User: How can a small protein grip a surface that mixes greasy side chains, exposed backbone and charged arginines? My target is a GntR family transcriptional regulator from Citricoccus, and my binder has 67 residues.

Target: MTEQERVYLQLRDDLLAGAISPLVRITEMRVAERYSVSRTPARDALARLRADRLLAFRDGALYRYMPTRKELSDLYELRVTLERQGIVRCTGGADTVHDTALIEDELALWHERKSQGVTPDAGFVTADEQFHLTLLLASGNTEMVEILKGVNQRIRSVRMHDYLTQDRINSTIDEHLEIGELVLTGRLLEALEALESHIGESQTVSLARATDSFSL

Starting binder: MMTEEDLEWFDEEELQEIARKFKRFLELLEESEDGDIEKLFKKAFGAPPIGMISDASFIYRKVKAKQ

Folding the sequences together gives this model.
Amino acid sequence: MTEQERVYLQLRDDLLAGAISPLVRITEMRVAERYSVSRTPARDALARLRADRLLAFRDGALYRYMPTRKELSDLYELRVTLERQGIVRCTGGADTVHDTALIEDELALWHERKSQGVTPDAGFVTADEQFHLTLLLASGNTEMVEILKGVNQRIRSVRMHDYLTQDRINSTIDEHLEIGELVLTGRLLEALEALESHIGESQTVSLARATDSFSL
Amino acid sequence: MMTEEDLEWFDEEELQEIARKFKRFLELLEESEDGDIEKLFKKAFGAPPIGMISDASFIYRKVKAKQ
């Protein structure tokens, strides 16, 4: 692994985890120092992250990308568009059907989570993303999956606050089990409605938490 | 959520600038009757992303505590 690839992956993971404040000016010098590399691999990593749209340029500098409220809504609409079509494309006949083995494997994880319980944790967002990615992947269009991955990366740090309460964890587990079971039993119109409701609830919670309180 | 370790990313000039912009935000909030927090924050800081308010508040409190 080259130094550029190592820095790219490490900085990307820090950005996606929300470990770098969006107020930090992310410069070649700071990246080089923090990740123990020279400026050339740092510069190349930053260029790649900017191309991934995980950095935002403002006031002459690079910062962690954070969606505005409108961008969050737009990205949720894109998410719904892709995920809804994943179900819709499988309603039309025998040639396009869900890969039920993928869904069964995913639901086994969610049944285990239900049985053992899950403690609230911001990292739970990646388990949620994986359910939705697997459901979409099971519908067979890998290009749609790649786009959804990009959406997930750009909204993840905002969504991490969703899973700090037990009620949100519990409802997510129950809704994933419901949606997956509806798909496995061929009840695709019901799955579509459940999926849209589930994503809509997620959007409502994410938008409500977008302007966190501050101490004066 | 910003911590004391996160402050190491900033030099002193940056901390003072962020504190100054947050003070401006507070002044705008006090003057405003409708209290649209995001609109006023954007006016003080530019086009801030979701979640920047709490980080800016943390920095402001740390800078103010040293005065």

Model: It has to cover the nonpolar patches while offering partners to the polar groups it shields from water. All structures and outcomes here come from computation, not experiment. Each mutant is built on, and compared with, the running best.

User: What's the binding verdict on p.Ile59Met?

Model: Unfavorable: weaker predicted binding. In helix 4, either side chain only grazes target Leu23. Binder Ile18 loses contact with that leucine while binder Ser57 gains target Phe214, so the cost may be indirect.

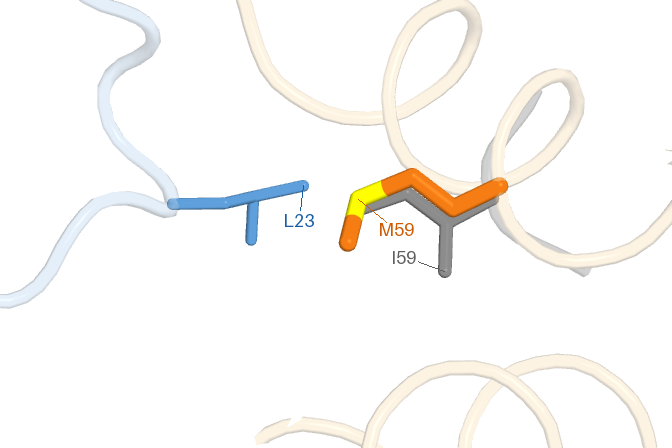
The p.Ile59Met change beside target Leu23, with the old side chain gray, the new one orange and target residues blue. Here and below, any dashes link polar atoms that lie close in one sampled model; the text counts only contacts that most of the models share.

User: Would you expect p.Glu14Gln, p.Met52Ala and p.Ile53Glu to help the binder engage?

Model: No, they should hinder it greatly. Neutralizing Glu14 in helix 2 removes salt bridges to target Arg25 and Arg30. In helix 4, alanine gives up methionine's hold on target Pro22 and Leu23, and Glu53 sets a charge against target Phe214. Any of these could contribute.

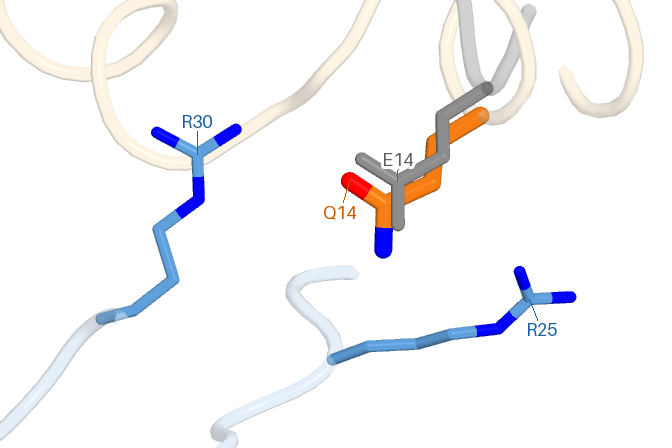
The p.Glu14Gln change with target Arg25 and Arg30.

User: Do p.Phe10Ala, p.Glu14Trp and p.Phe22Met make a better or a worse binder?

Model: A far worse one, by prediction. Loop position 10 loses the ring that lay against target Leu23 and Val24. Trp14 reaches the target's Tyr63 and Leu23 backbone but forfeits the salt bridges, while Met22 keeps target Phe214 and loses Leu216.

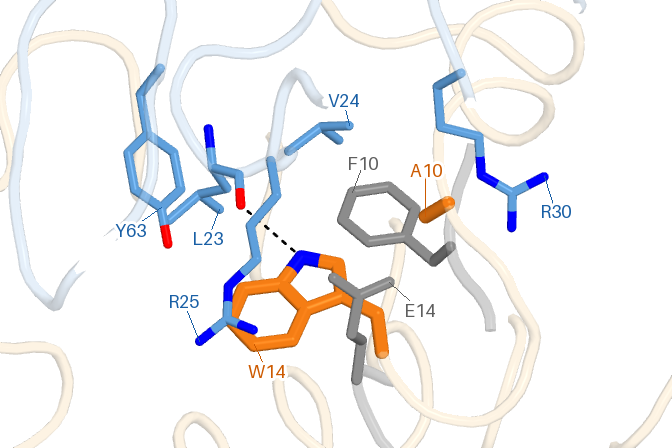
The p.Glu14Trp and p.Phe10Ala changes with target Leu23, Val24, Arg25, Arg30 and Tyr63.

User: What's the verdict on p.Asp6Gln?

Model: Favorable: stronger predicted binding. In helix 1, aspartate only brushes target Ala19, whereas glutamine rests against it and hydrogen-bonds to the target backbone at Gly18 and Ala19. Its longer reach and donor amide probably outweigh a lost salt bridge between binder Glu14 and target Arg25. This mutant becomes the running best.

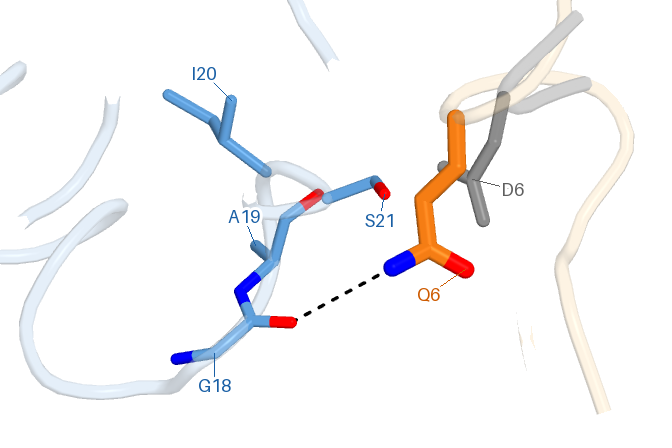
The p.Asp6Gln change with target Gly18 through Ser21.

User: Should p.Phe25Pro, p.Glu38Arg and p.Ser54Asn help engagement?

Model: No, they should hinder it. Pro25 loses target Phe214 and may distort helix 2. In helix 3, Arg38 replaces a salt bridge to target Arg69 with a close like charge. Asn54 adds hydrogen bonds to target Ser213 and the Phe214 backbone, apparently without compensating.

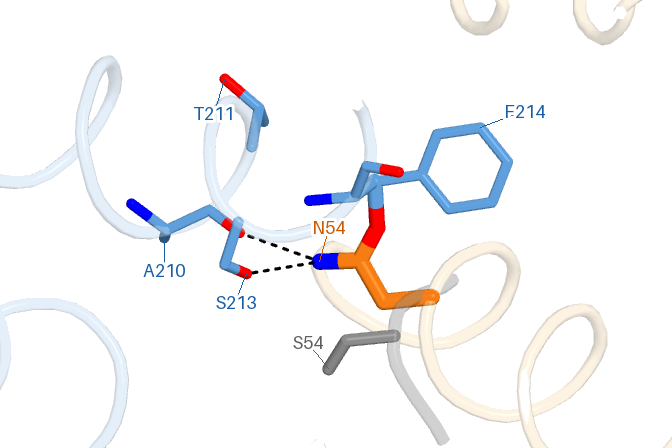
The p.Ser54Asn change with target Ala210, Thr211, Ser213 and Phe214.

User: Is the binder better or worse with p.Phe10Gly, p.Ser54Ala and p.Asp55Trp?

Model: Much worse, as modelled. Gly10 has no side chain to cover target Leu23 and Val24. In helix 4, Trp55 trades a hydrogen bond to target Ser21 for bulk against Ser21 through Leu23, while position 54 stays marginal. The whole binder shifts, and blame can't be apportioned.

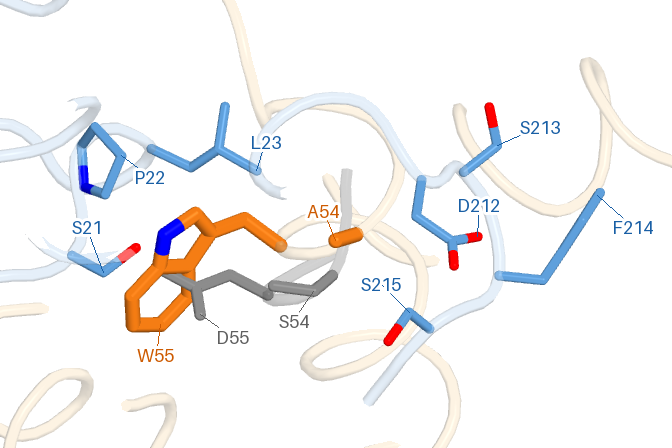
The p.Asp55Trp and p.Ser54Ala changes with target Ser21 through Leu23 and Asp212 through Ser215.

User: How does binding fare with p.Pro48Lys?

Model: Unfavorably: it is predicted to weaken. This loop position leaves target Thr68 for a salt bridge with target Asp212, and binder Ile50 gains a backbone hydrogen bond to target Pro67. However, Ile50 loses target Arg69 and binder Met52 loses target Pro22, which may cost more.

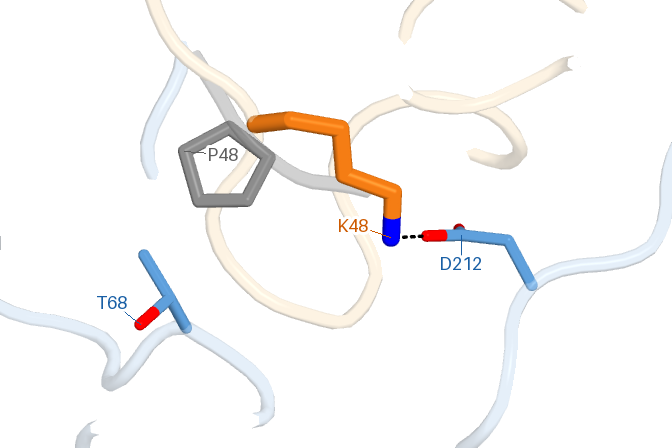
The p.Pro48Lys change with target Thr68 and Asp212.

User: Would you expect p.Pro48Val to help?

Model: No, predicted engagement seems unaffected. Valine only skims target Thr68, but binder Pro49 and Ile50 settle against target Met66, and the backbone bond to target Pro67 appears again. These effects may cancel, and the running best stays.

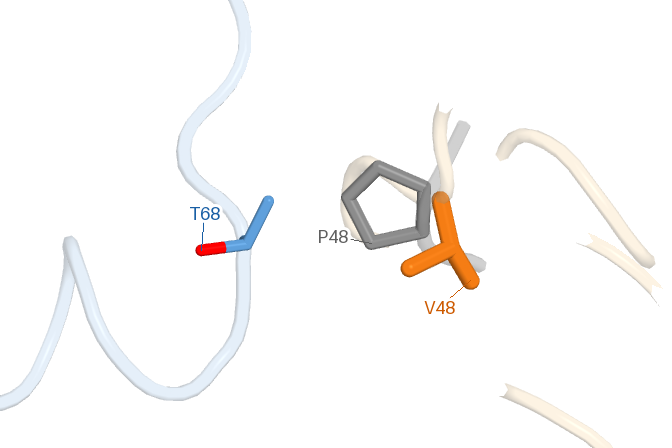
The p.Pro48Val change with target Thr68.

User: Do p.Asp11Thr, p.Pro48Val and p.Pro49His make a better or a worse binder?

Model: A better one, by prediction. Where Pro49 had no lasting contact, histidine lies against target Arg58, Met66 and Thr68 and hydrogen-bonds to the Met66 backbone. Loop position 11 stays at the fringe of target Arg30, and Val48 was neutral alone. A closer loop fit may explain the gain, but no single change can take the credit. All three carry forward.

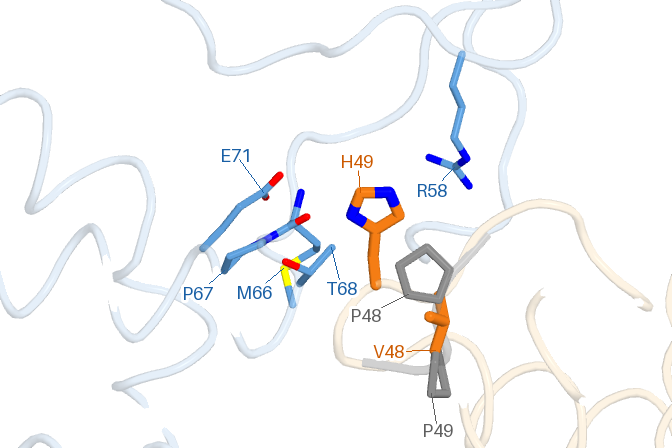
The p.Pro49His and p.Pro48Val changes with target Arg58, Met66, Pro67, Thr68 and Glu71, the old binder overlaid on the new pose.

User: What's the verdict on p.Trp9Tyr, p.Phe10Tyr and p.Phe22Tyr?

Model: Very unfavorable: far weaker predicted binding. In helix 1, Tyr9 keeps its backbone bond to target Arg30 but loses tryptophan's broad contact with target Ile20, Val24, Arg30 and Arg34. Tyr10 hydrogen-bonds to target Ser21 but leaves Leu23, Tyr22 leaves target Phe214, and the binder moves. Aromatic rings seem not to be freely interchangeable here.

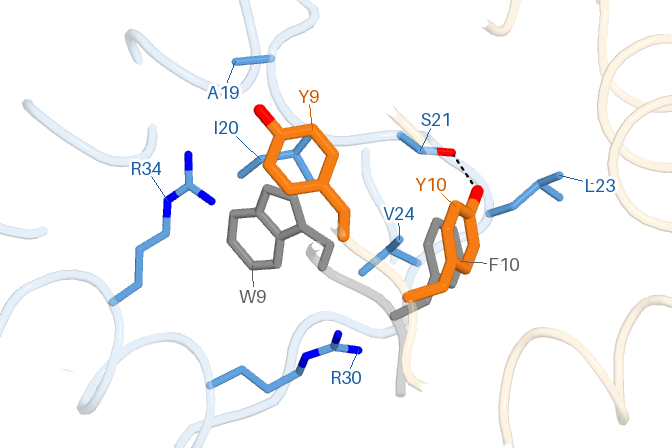
The p.Trp9Tyr and p.Phe10Tyr changes with target Ile20, Ser21, Leu23, Val24, Arg30 and Arg34.

User: Would p.Gln6Ala, p.Phe10Ala and p.Glu38Leu help engagement?

Model: No, they should hinder it severely. Ala6 loses the bond to target Gly18, though its backbone finds that of target Ser21. Ala10 retains only target Val24, and Leu38 abandons the salt bridge to target Arg69. The losses may add up.

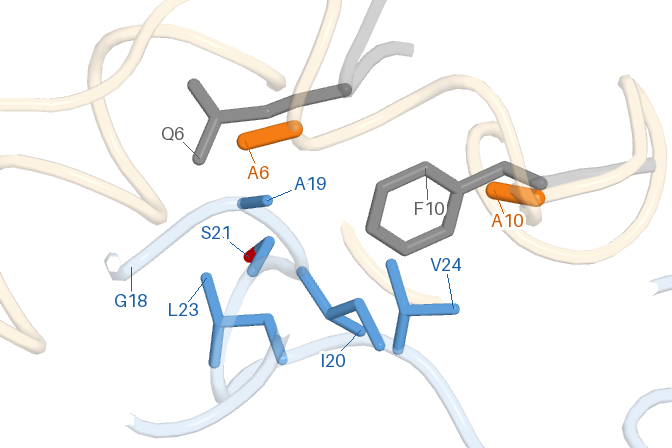
The p.Gln6Ala and p.Phe10Ala changes with target Gly18 through Ser21, Leu23 and Val24.

User: Is the binder better or worse with p.His49Thr?

Model: Neither; it is predicted to stay comparable. Threonine touches target Met66 and Pro67, giving up Arg58, Thr68 and the Met66 backbone bond. Histidine's particular contacts therefore seem dispensable, though it remains in the running best.

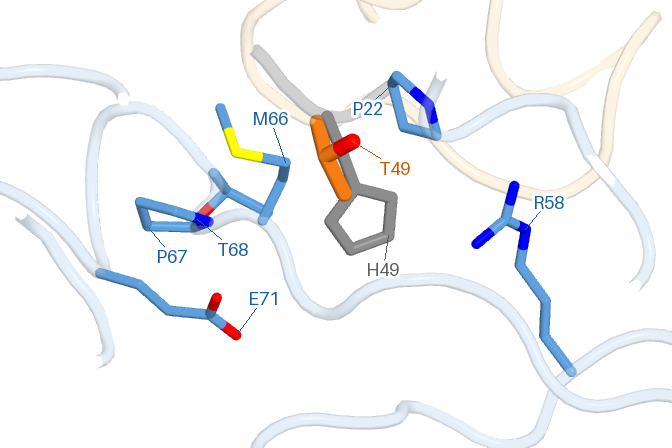
The p.His49Thr change with target Arg58, Met66, Pro67 and Thr68.

User: What's the binding verdict on p.Leu26Arg?

Model: Indifferent: no real predicted difference. In helix 2, leucine's nonpolar contact with target Phe214 and Leu216 gives way to a hydrogen bond with the Leu216 backbone. Binder Phe22 and Phe25 lose target Phe214, while binder Phe25 and Leu29 gain target Leu216. The trade looks even, and leucine stays.

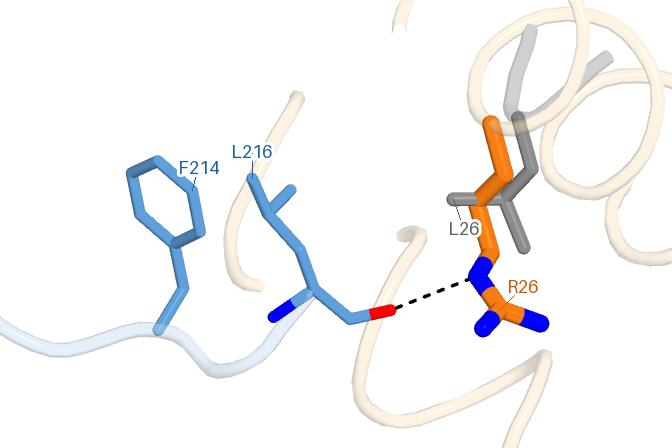
The p.Leu26Arg change with target Phe214 and Leu216.

User: Would you expect p.Arg61Glu to help?

Model: No, modelled engagement seems unaffected. Arginine in helix 4 hydrogen-bonds to the backbone of target Ser215, whereas glutamate finds no stable partner, suggesting that bond adds little. The change isn't kept.

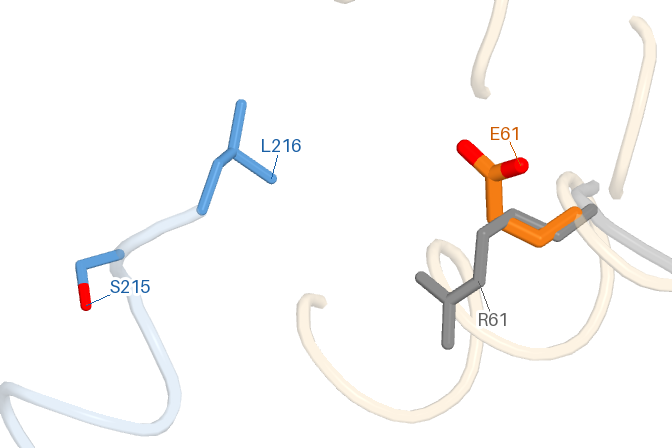
The p.Arg61Glu change with target Ser215 and Leu216.

User: Do p.Gln6Lys, p.Glu14Arg and p.Phe25Trp make a better or a worse binder?

Model: A worse one, as computed. Lys6 preserves the contacts with target Gly18 and Ala19, and Trp25 still meets target Phe214. Arg14 bonds to the backbone of target Leu23, but loses the salt bridge to target Arg30 and sits against target Arg25. Repulsion is plausible, though not isolated.

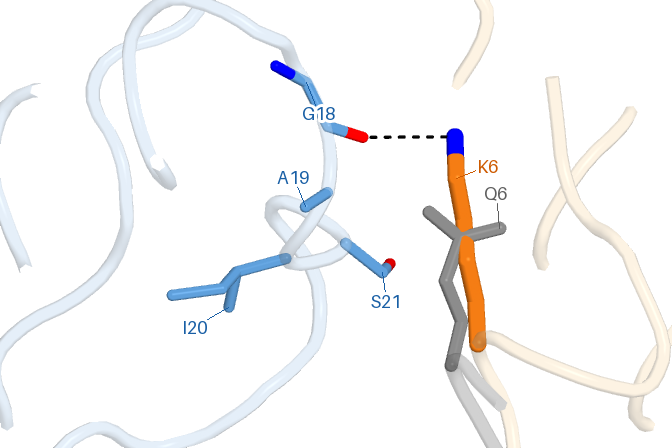
The p.Gln6Lys change with target Gly18 through Ser21.

User: What's the verdict on p.Ala56Met?

Model: Unfavorable: weaker predicted binding. Methionine extends from helix 4 onto target Leu23, which alanine hardly reached. Binder Ile18 and Phe45 lose that leucine, and binder Phe25 loses target Phe214, suggesting that the extra bulk crowds out existing contacts.

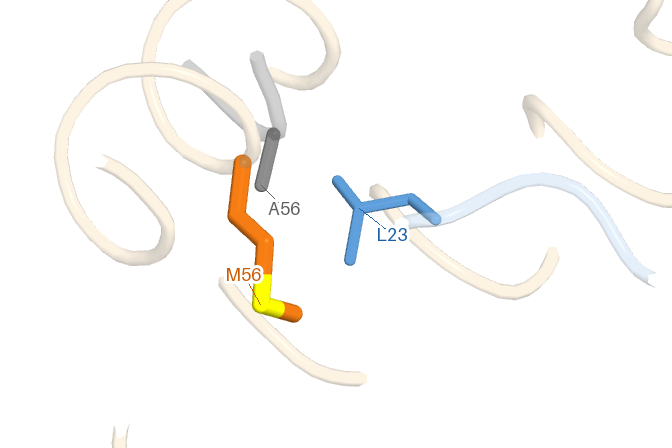
The p.Ala56Met change with target Leu23.

User: Which design is best overall?

Model: The mutant carrying p.Asp6Gln, p.Asp11Thr, p.Pro48Val and p.Pro49His. It is predicted to be far better than the start, with a confidently modelled interface.

Final binder: MMTEEQLEWFTEEELQEIARKFKRFLELLEESEDGDIEKLFKKAFGAVHIGMISDASFIYRKVKAKQ

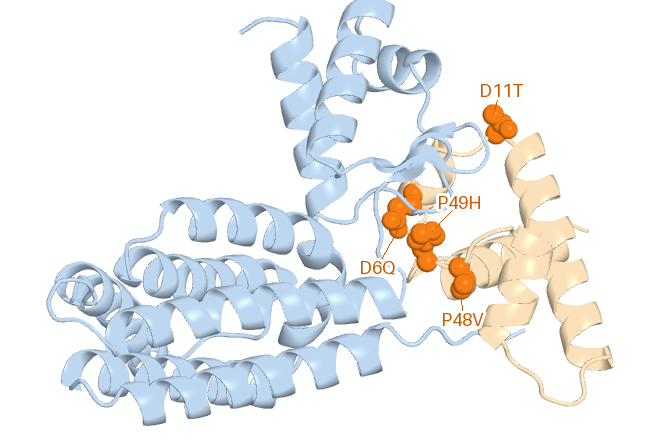
The whole final complex, with the target pale blue, the binder pale orange and side chains that differ from the start as orange spheres.

User: So what does this target want from a binder?

Model: The predictions favor nonpolar cover in three areas. Binder Trp9, Phe10, Ile18, Phe45 and Met52 cover the target stretch from Ile20 to Val24. Binder Phe22, Phe25 and Ile53 surround target Phe214. Binder Ile50 nestles against target Met66 through Arg69, beside a histidine or threonine at position 49.

Around these, they favor a hydrogen-bond donor such as glutamine at binder position 6, acids at 14 and 38 facing target Arg30 and Arg69, and a small polar partner for target Ser21 at 55. Binder positions 26, 48 and 61 tolerate arginine, valine and glutamate, respectively.

They disfavor lysine at 48 and methionine at 56 or 59, each tried alone. From combined changes, and so less certainly, they also advise against shrinking binder Trp9, Phe10 or Met52, putting proline in helix 2, or facing the target's arginines with positive charge at 14 or 38.